# Designing a minibinder for an AP complex sigma subunit

The target is the sigma subunit of an AP complex from Apocrita, a small component of the adaptors that sort cargo into transport vesicles. The site considered here spans helices, strands and loops, with a mixture of hydrophobic and charged side chains.

Target sequence: MQFMLLFSRQGKLRLQKWYVAHPDKLKKKITRELITTILARKPKMSSFLEWKDVKVVYKRYASLYFCCAIEQNDNELLTLEIIHRYVELLDKYFGSVCELDIIFNFEKAYFILDELLVGGEIQETSKKNVLKAIAAQDLLQEEETPQGFFEDHGLG

Starting binder: EKDIEKFIERQVKKYLKNFKRQIERFKARTTDEDEVEFLQEIYEDLTPEELKEELKEQKFREFLEDQ

Predicted starting complex, target first:
Amino acid sequence: MQFMLLFSRQGKLRLQKWYVAHPDKLKKKITRELITTILARKPKMSSFLEWKDVKVVYKRYASLYFCCAIEQNDNELLTLEIIHRYVELLDKYFGSVCELDIIFNFEKAYFILDELLVGGEIQETSKKNVLKAIAAQDLLQEEETPQGFFEDHGLG
Amino acid sequence: EKDIEKFIERQVKKYLKNFKRQIERFKARTTDEDEVEFLQEIYEDLTPEELKEELKEQKFREFLEDQ
Repeated sequence: MQFMLLFSRQGKLRLQKWYVAHPDKLKKKITRELITTILARKPKMSSFLEWKDVKVVYKRYASLYFCCAIEQNDNELLTLEIIHRYVELLDKYFGSVCELDIIFNFEKAYFILDELLVGGEIQETSKKNVLKAIAAQDLLQEEETPQGFFEDHGLG
Repeated sequence: EKDIEKFIERQVKKYLKNFKRQIERFKARTTDEDEVEFLQEIYEDLTPEELKEELKEQKFREFLEDQ
């Protein structure tokens, strides 16, 4: 994974994580062009887009778009699962997550993402371990760990 | 009603104040000046009208149930 962007329906960037090194001016150019391209797509178009030399995987949750740029050889479906898992982790941590929770708790949002991905590679998918790492960073009391955090009880 | 509007306006002011405080805390803890600038640009770009609209949006949980 080269980068992940979270942006609003109005095209305003809310969170960014880059796993490739670029000058800030180039990052801003890429962000603006990609957001414009995604927002111009019709709602029923697929979550997959060929954009320049990368594959782009995106999905909207409420008012927020989650967008990942991956190499041509990377798995798009696995990338969609990563996006869904990140939203699940955010929802579990914040209890009833919305776009404002991410904006106003950006340090936690970045930390949760970093526990899930290191250098753009999947590292930790266990909700128990992610929550434990968060608690250690916050110097908060440890909570008893529930079993089977990422078992899907709904449609999916 | 107008009571709901006043509640929303109080929440908007609270969110903006807390966000600014969180940015200052992050700035004191990091050496990543580009990320600090990014966060400050978000803060400067947020408007009370935009925040009111976001408070009305459905939560992520409803979308998770549709998947």

Nothing here is measured in a laboratory: both the structures and the verdict on each swap come from computer prediction.

The binder has 67 residues and three helices, and initially cannot be placed reliably on the target. Every swap is in the binder. Each design is compared with the baseline, the best sequence so far.

## Design 1: F19V/R61T

Problem: What follows from putting smaller, branched side chains in helices 1 and 3?

Solution: F19V/R61T is predicted to weaken binding. Neither version docks reliably, so contacts cannot explain the decline. The starting binder remains the baseline.

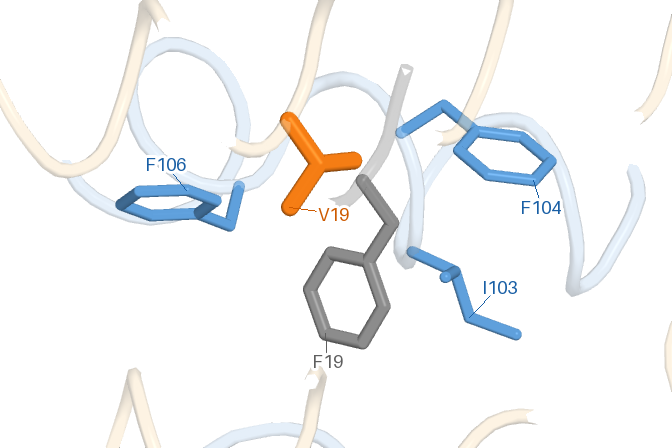
F19V beside target I103, F104 and F106, with the old side chain gray, the new one orange and target residues blue. Each close-up shows one of several predicted models, with close polar atoms joined by dashes; a bond that most other predictions lack is treated as absent in the text.

## Design 2: E54A/R61N

Problem: What does removing two charges from helix 3 do?

Solution: E54A/R61N leaves predicted affinity about the same. Binder A54 rests against target L100, while N61 finds no consistent partner. With no dependable earlier pose for comparison, the contact says little. Neither swap is kept.

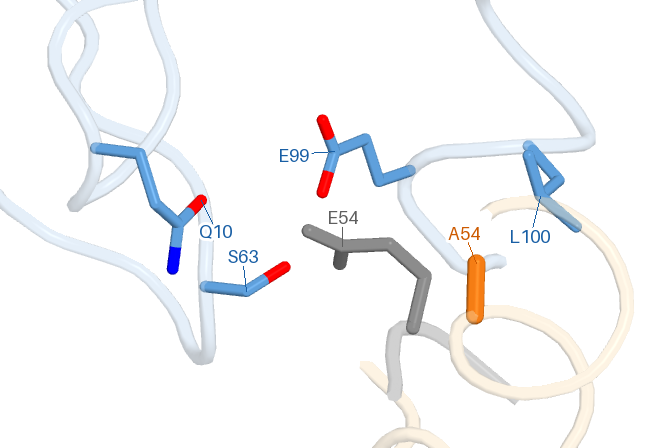
E54A with target Q10, S63, E99 and L100.

## Design 3: L39S/F60M

Problem: How does the binder respond to a small polar residue in helix 2 and a flexible one in helix 3?

Solution: L39S/F60M underperforms in silico and is dropped. Both swaps reduce hydrophobic bulk, but the placement stays uncertain, leaving the cause unknown.

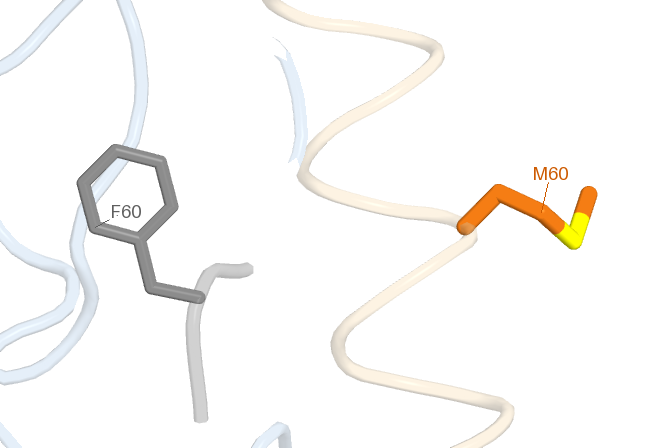
F60M, with the old binder overlaid on the new pose and no target residue near enough to draw.

## Design 4: F60R

Problem: Does it matter whether this helix 3 position is aromatic or positively charged?

Solution: F60R makes little difference to predicted binding. The arginine has no lasting contact with the target, which may explain the indifference. The baseline stands.

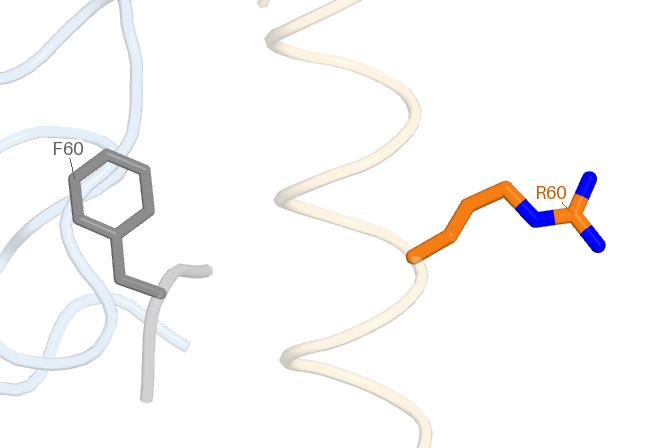
F60R, with the old binder superimposed on the new pose and no target residue within drawing range.

## Design 5: Q67Y

Problem: What is the effect of an aromatic ring at the binder's C-terminus?

Solution: Q67Y performs about as well as the baseline in silico. Docking is uncertain with either residue in this terminal loop, and the swap is not retained.

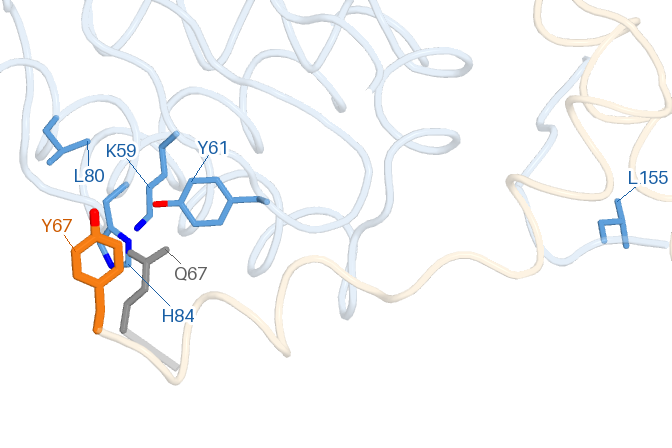
Q67Y with target K59, Y61, L80, H84 and L155.

## Design 6: F19Y/F63R

Problem: What happens when a helix 1 phenylalanine gains a hydroxyl and another in helix 3 becomes arginine?

Solution: Predicted affinity is essentially unchanged by F19Y/F63R. There is still no trustworthy pose to interpret, so the starting sequence stays.

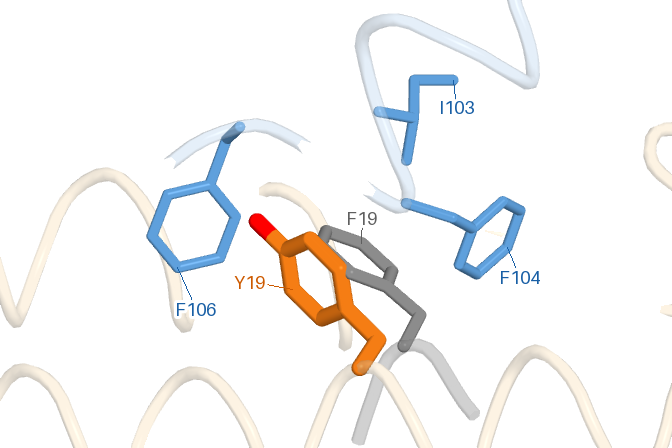
F19Y near target I103, F104 and F106.

## Design 7: L16F/L39H

Problem: How do rings compare with leucines in helices 1 and 2?

Solution: L16F/L39H is predicted to strengthen binding, and becomes the baseline. A defined pose now emerges. Binder H39 lies against target F106 and Y110 and hydrogen-bonds to Y110, whereas binder F16 only grazes target F104.

Histidine offers both a flat face and hydrogen-bonding nitrogens, a plausible match for these aromatic residues. Since the swaps arrive together, neither can claim the gain alone.

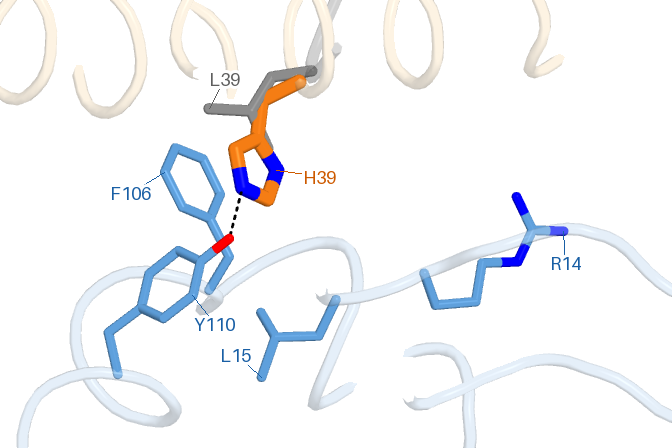
L39H with target R14, L15, F106 and Y110.

## Design 8: Q22H

Problem: Can one hydrogen-bonding side chain stand in for another in helix 1?

Solution: Q22H is predicted to impair binding and is discarded. Binder Q22 hydrogen-bonds to the backbone of target F104, F106 and E107 and nestles against N105, F106 and E107. Histidine makes only a hydrogen bond to N105.

The pose moves, separating binder R25 from its salt-bridge partner, target E107, and binder E35 from target Q16. Binder K59 and F60 newly meet target S96 and Y61, while binder E54 nears the similarly charged target E99. Glutamine's flexible amide probably reaches backbone groups that a ring cannot.

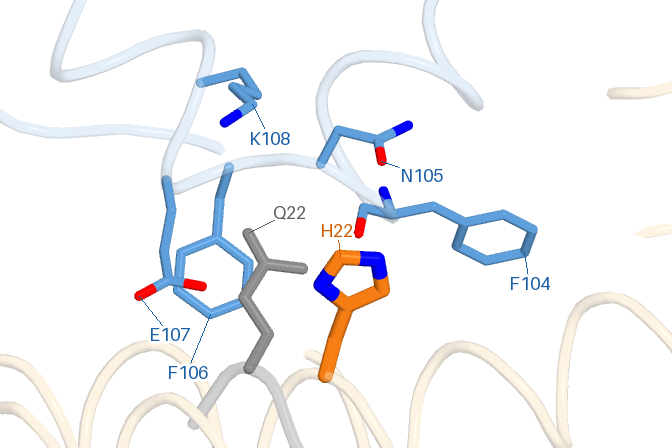
Q22H alongside target F104 through K108.

## Design 9: H39N/L51V

Problem: What comes of an amide at position 39 in helix 2 and a shorter side chain in helix 3?

Solution: H39N/L51V is predicted to bind more weakly, so the baseline holds. Binder H39 engages target F106 and Y110, and binder L51 covers target L100 and F104; the variant has no reliable placement. Asparagine lacks the ring and valine has less reach, so either could be responsible.

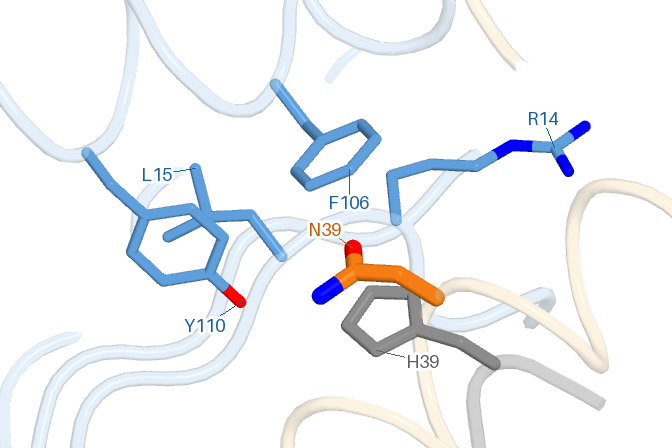
H39N near target R14, L15, F106 and Y110.

## Design 10: F26E/F38D

Problem: How does the binder fare with acids replacing phenylalanines in helices 1 and 2?

Solution: Predicted affinity is far lower with F26E/F38D, which is rejected. In the baseline, binder F26 sits on target F106 and E107, and binder F38 lies along target L13, R14, L15 and Q16. The variant loses its defined pose. Both broad packing surfaces disappear, and a glutamate beside target E107 could add repulsion.

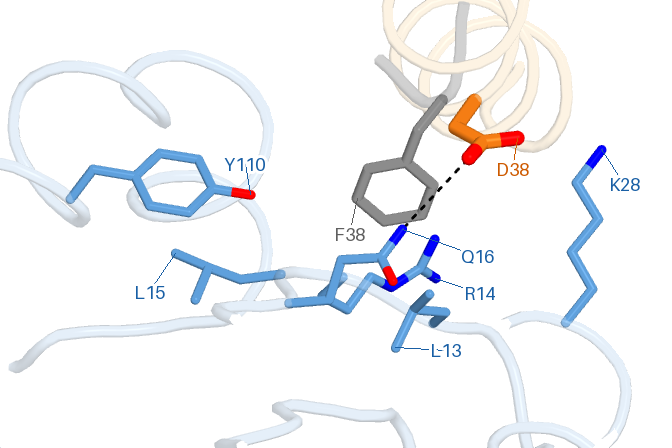
F38D with target L13 through Q16, K28 and Y110.

## Design 11: F38Y

Problem: What difference does one added hydroxyl make in helix 2?

Solution: F38Y is predicted to weaken binding sharply and is not kept. The packing along target L13 to Q16 gives way to uncertain docking, although the ring survives. The site may lack room for the hydroxyl, or bury it without a hydrogen-bond partner.

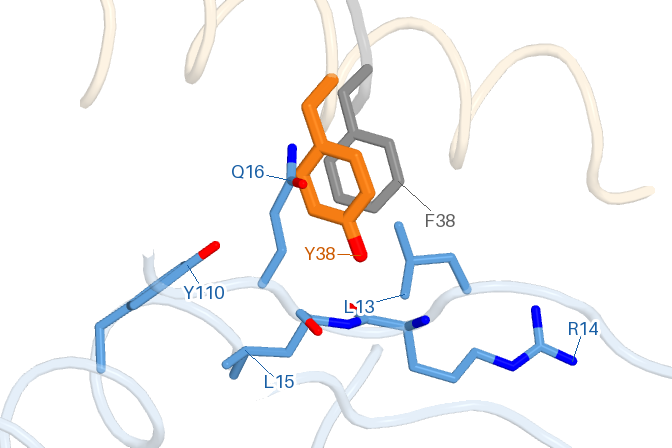
F38Y beside target L13 through Q16 and Y110.

## Design 12: Q22Y/E41Y

Problem: What do tyrosines in helices 1 and 2 bring?

Solution: Q22Y/E41Y underperforms the baseline in silico and is set aside. Binder E41 merely brushes target K28, while Q22 supplies the backbone hydrogen bonds around target F106. With the tyrosines, no dependable pose remains. Losing the amide is a likely cause, given Q22H, but E41Y may contribute.

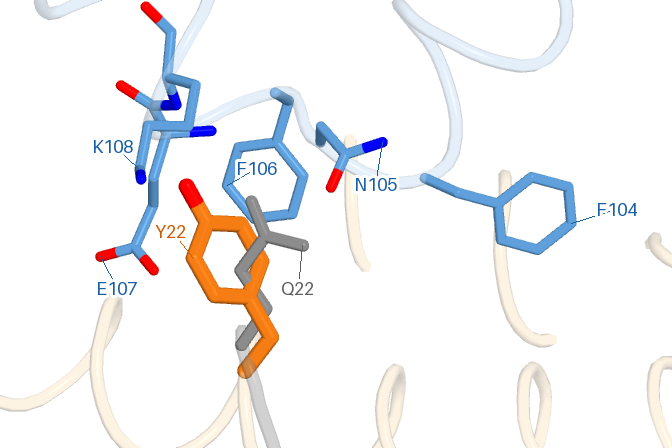
Q22Y with target F104 through K108, the variant overlaid on the earlier design's pose.

## Design 13: F38E

Problem: How does a flexible acid serve at position 38 in helix 2?

Solution: F38E is predicted to bind much more weakly, leaving the baseline in place. The binder no longer settles against target L13 to Q16. Although that stretch includes positive R14, an opposite charge apparently cannot replace the ring's packing.

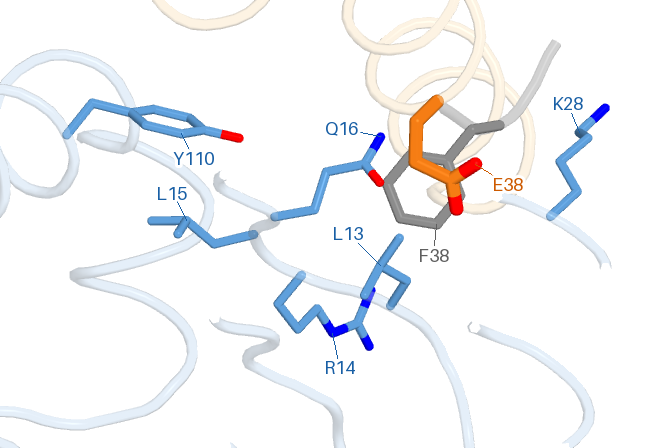
F38E with target L13 through Q16, K28 and Y110.

## Design 14: A28R

Problem: What does a long, positive side chain do late in helix 1?

Solution: A28R leaves predicted binding roughly level. The pose shifts, but neither alanine nor arginine touches the target consistently, suggesting a position outside the interface. The swap is not carried forward.

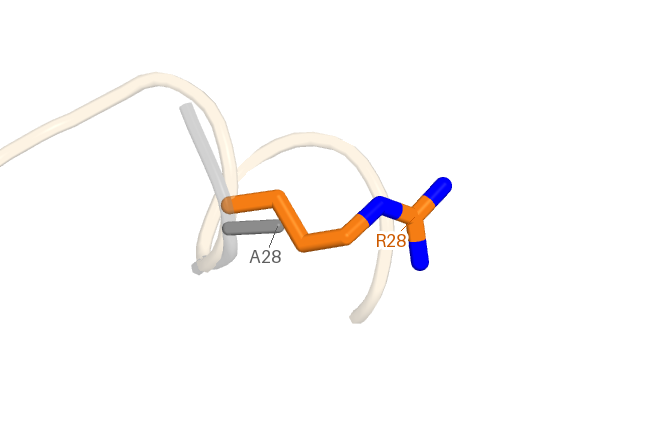
A28R, with the old binder aligned to the new pose and no target residue close enough to show.

## Design 15: F38A

Problem: What about a small, nonpolar residue at position 38 in helix 2?

Solution: F38A is predicted to impair binding severely and is dropped. Again, the packing on target L13 to Q16 goes and docking becomes uncertain. Alanine adds neither charge nor a hydroxyl, so the substitutions together suggest a need for a large, nonpolar side chain that fits closely.

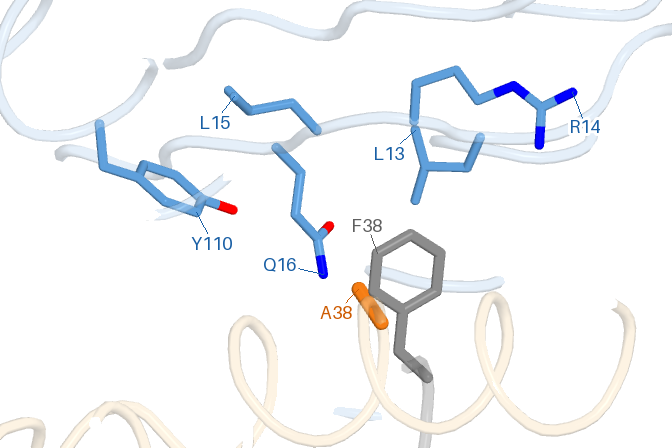
F38A near target L13 through Q16 and Y110.

## Design 16: K14R/E62R

Problem: What is the effect of introducing arginines in helices 1 and 3?

Solution: K14R/E62R outperforms the baseline in silico and replaces it. Binder position 62, previously without a stable partner, forms a salt bridge with target D101; position 14 has no persistent contact before or after. Elsewhere, binder E41 pairs with target K28, while binder E54 approaches negative target E99. The salt bridges may explain the gain, but neither swap is tested alone.

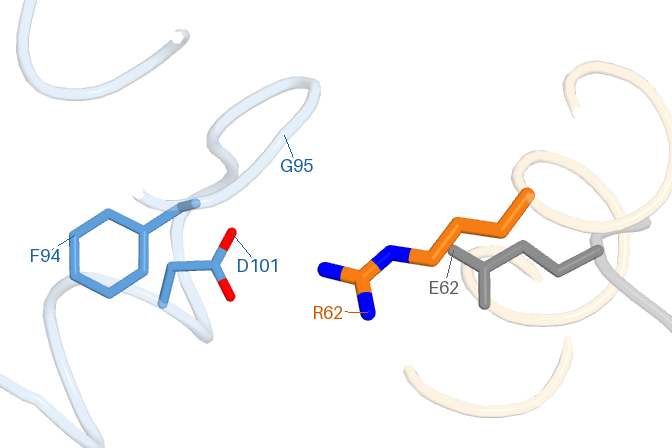
E62R with target F94, G95 and D101, the old binder overlaid on the new pose.

## Design 17: E54M

Problem: How does methionine compare with glutamate in helix 3?

Solution: Predicted affinity is far higher with E54M, the new baseline. Binder E54 touches target L100 but puts its charge close to E99. Methionine packs against both without that repulsion.

As the pose adjusts, binder Q58 meets target L100 and hydrogen-bonds to its backbone, and binder R14 reaches target F149. Binder L51 leaves L100, and the bridge from binder R62 to target D101 disappears.

E54A also removes the charge, yet design 2 shows no gain. Methionine's length may therefore matter, although that earlier design has a different background and a second swap.

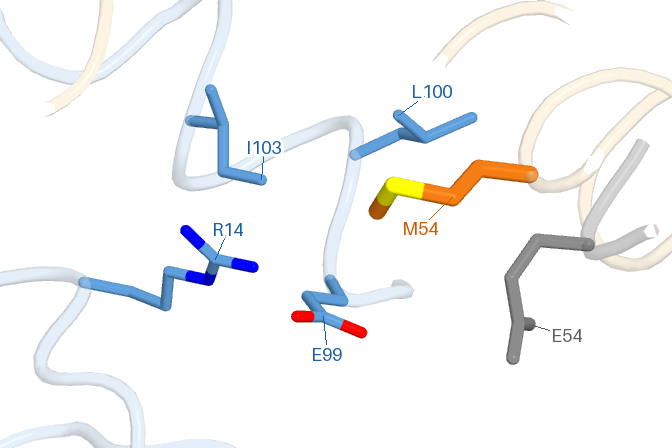
E54M with target R14, E99, L100 and I103.

## Design 18: Y15E/Q58R

Problem: What happens with a new negative charge in helix 1 and a positive one in helix 3?

Solution: Y15E/Q58R underperforms by a wide margin in silico and is rejected. Binder Y15 contacts target F104 and F149; glutamate retains only F104. Binder R58 keeps the packing on target C98 and L100 and gains a salt bridge to D101, but forfeits glutamine's hydrogen bonds to E99 and the L100 backbone.

Neighbors rearrange too: binder M54 trades target E99 for I103, and binder K59 leaves target C98. The new bridge seemingly cannot repay the lost packing and hydrogen bonds, though the swaps' shares are unknown.

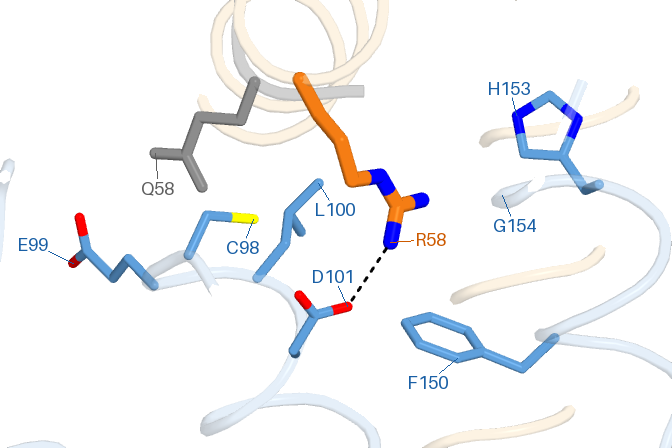
Q58R with target C98 through D101, F150, H153 and G154.

## Design 19: E1N/F19L

Problem: What follows from a neutral residue in the N-terminal loop and a leucine in helix 1?

Solution: E1N/F19L is predicted to bind more tightly, and both swaps are kept. Position 1 has no regular target partner in either form. Binder L19 preserves phenylalanine's packing on target F104 and F106 but loses I103, and binder R14 leaves target F149. Leucine may fit more comfortably, but the contacts do not explain the gain or assign it to one swap.

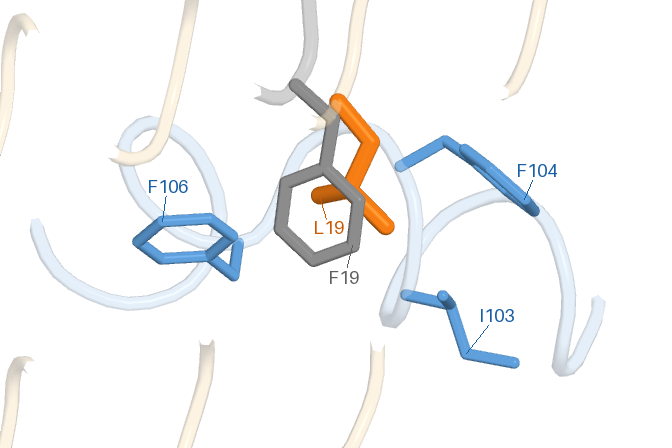
F19L beside target I103, F104 and F106.

## The resulting binder

Design 19 is the best overall, carrying E1N/K14R/L16F/F19L/L39H/E54M/E62R. It far outperforms the starting binder in silico, and its interface is modelled with confidence.

Final sequence: NKDIEKFIERQVKRYFKNLKRQIERFKARTTDEDEVEFHQEIYEDLTPEELKEMLKEQKFRRFLEDQ

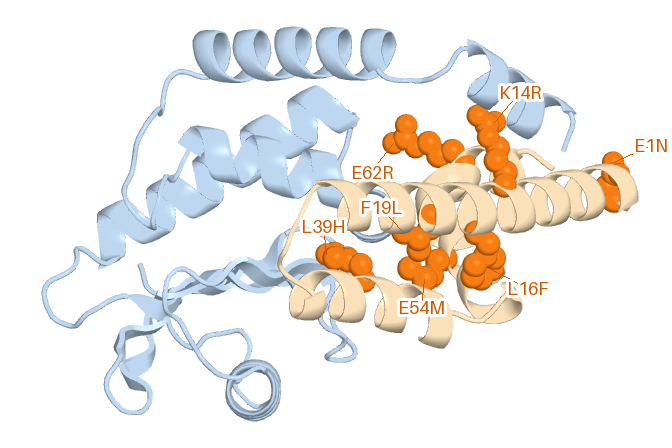
The final complex, with the target pale blue, the binder pale orange and side chains differing from the start as orange spheres.

## What this target wants

The predictions favor hydrophobic coverage of target F104 and F106, supplied by binder Y15, L19, I23, F26, L46 and L51. Within that patch, they favor glutamine at binder position 22 for hydrogen bonds to the backbone. Histidine at 39 adds packing and a hydrogen bond to target Y110, though its contribution is never isolated.

The clearest preference is phenylalanine at binder position 38, against target L13 to Q16. Around target C98 to L100, the models favor a long, uncharged methionine at 54, supported by L55 and the amide of Q58. Salt bridges complete the modelled interface: binder R25, R29, E41, E50 and K59 pair with target E107, E144, K28, K12 and D101, respectively.

The predictions argue against shrinking, charging or hydroxylating F38, putting a ring at 22, or placing an acid near target E99. They also caution against trading packing and backbone hydrogen bonds for a salt bridge.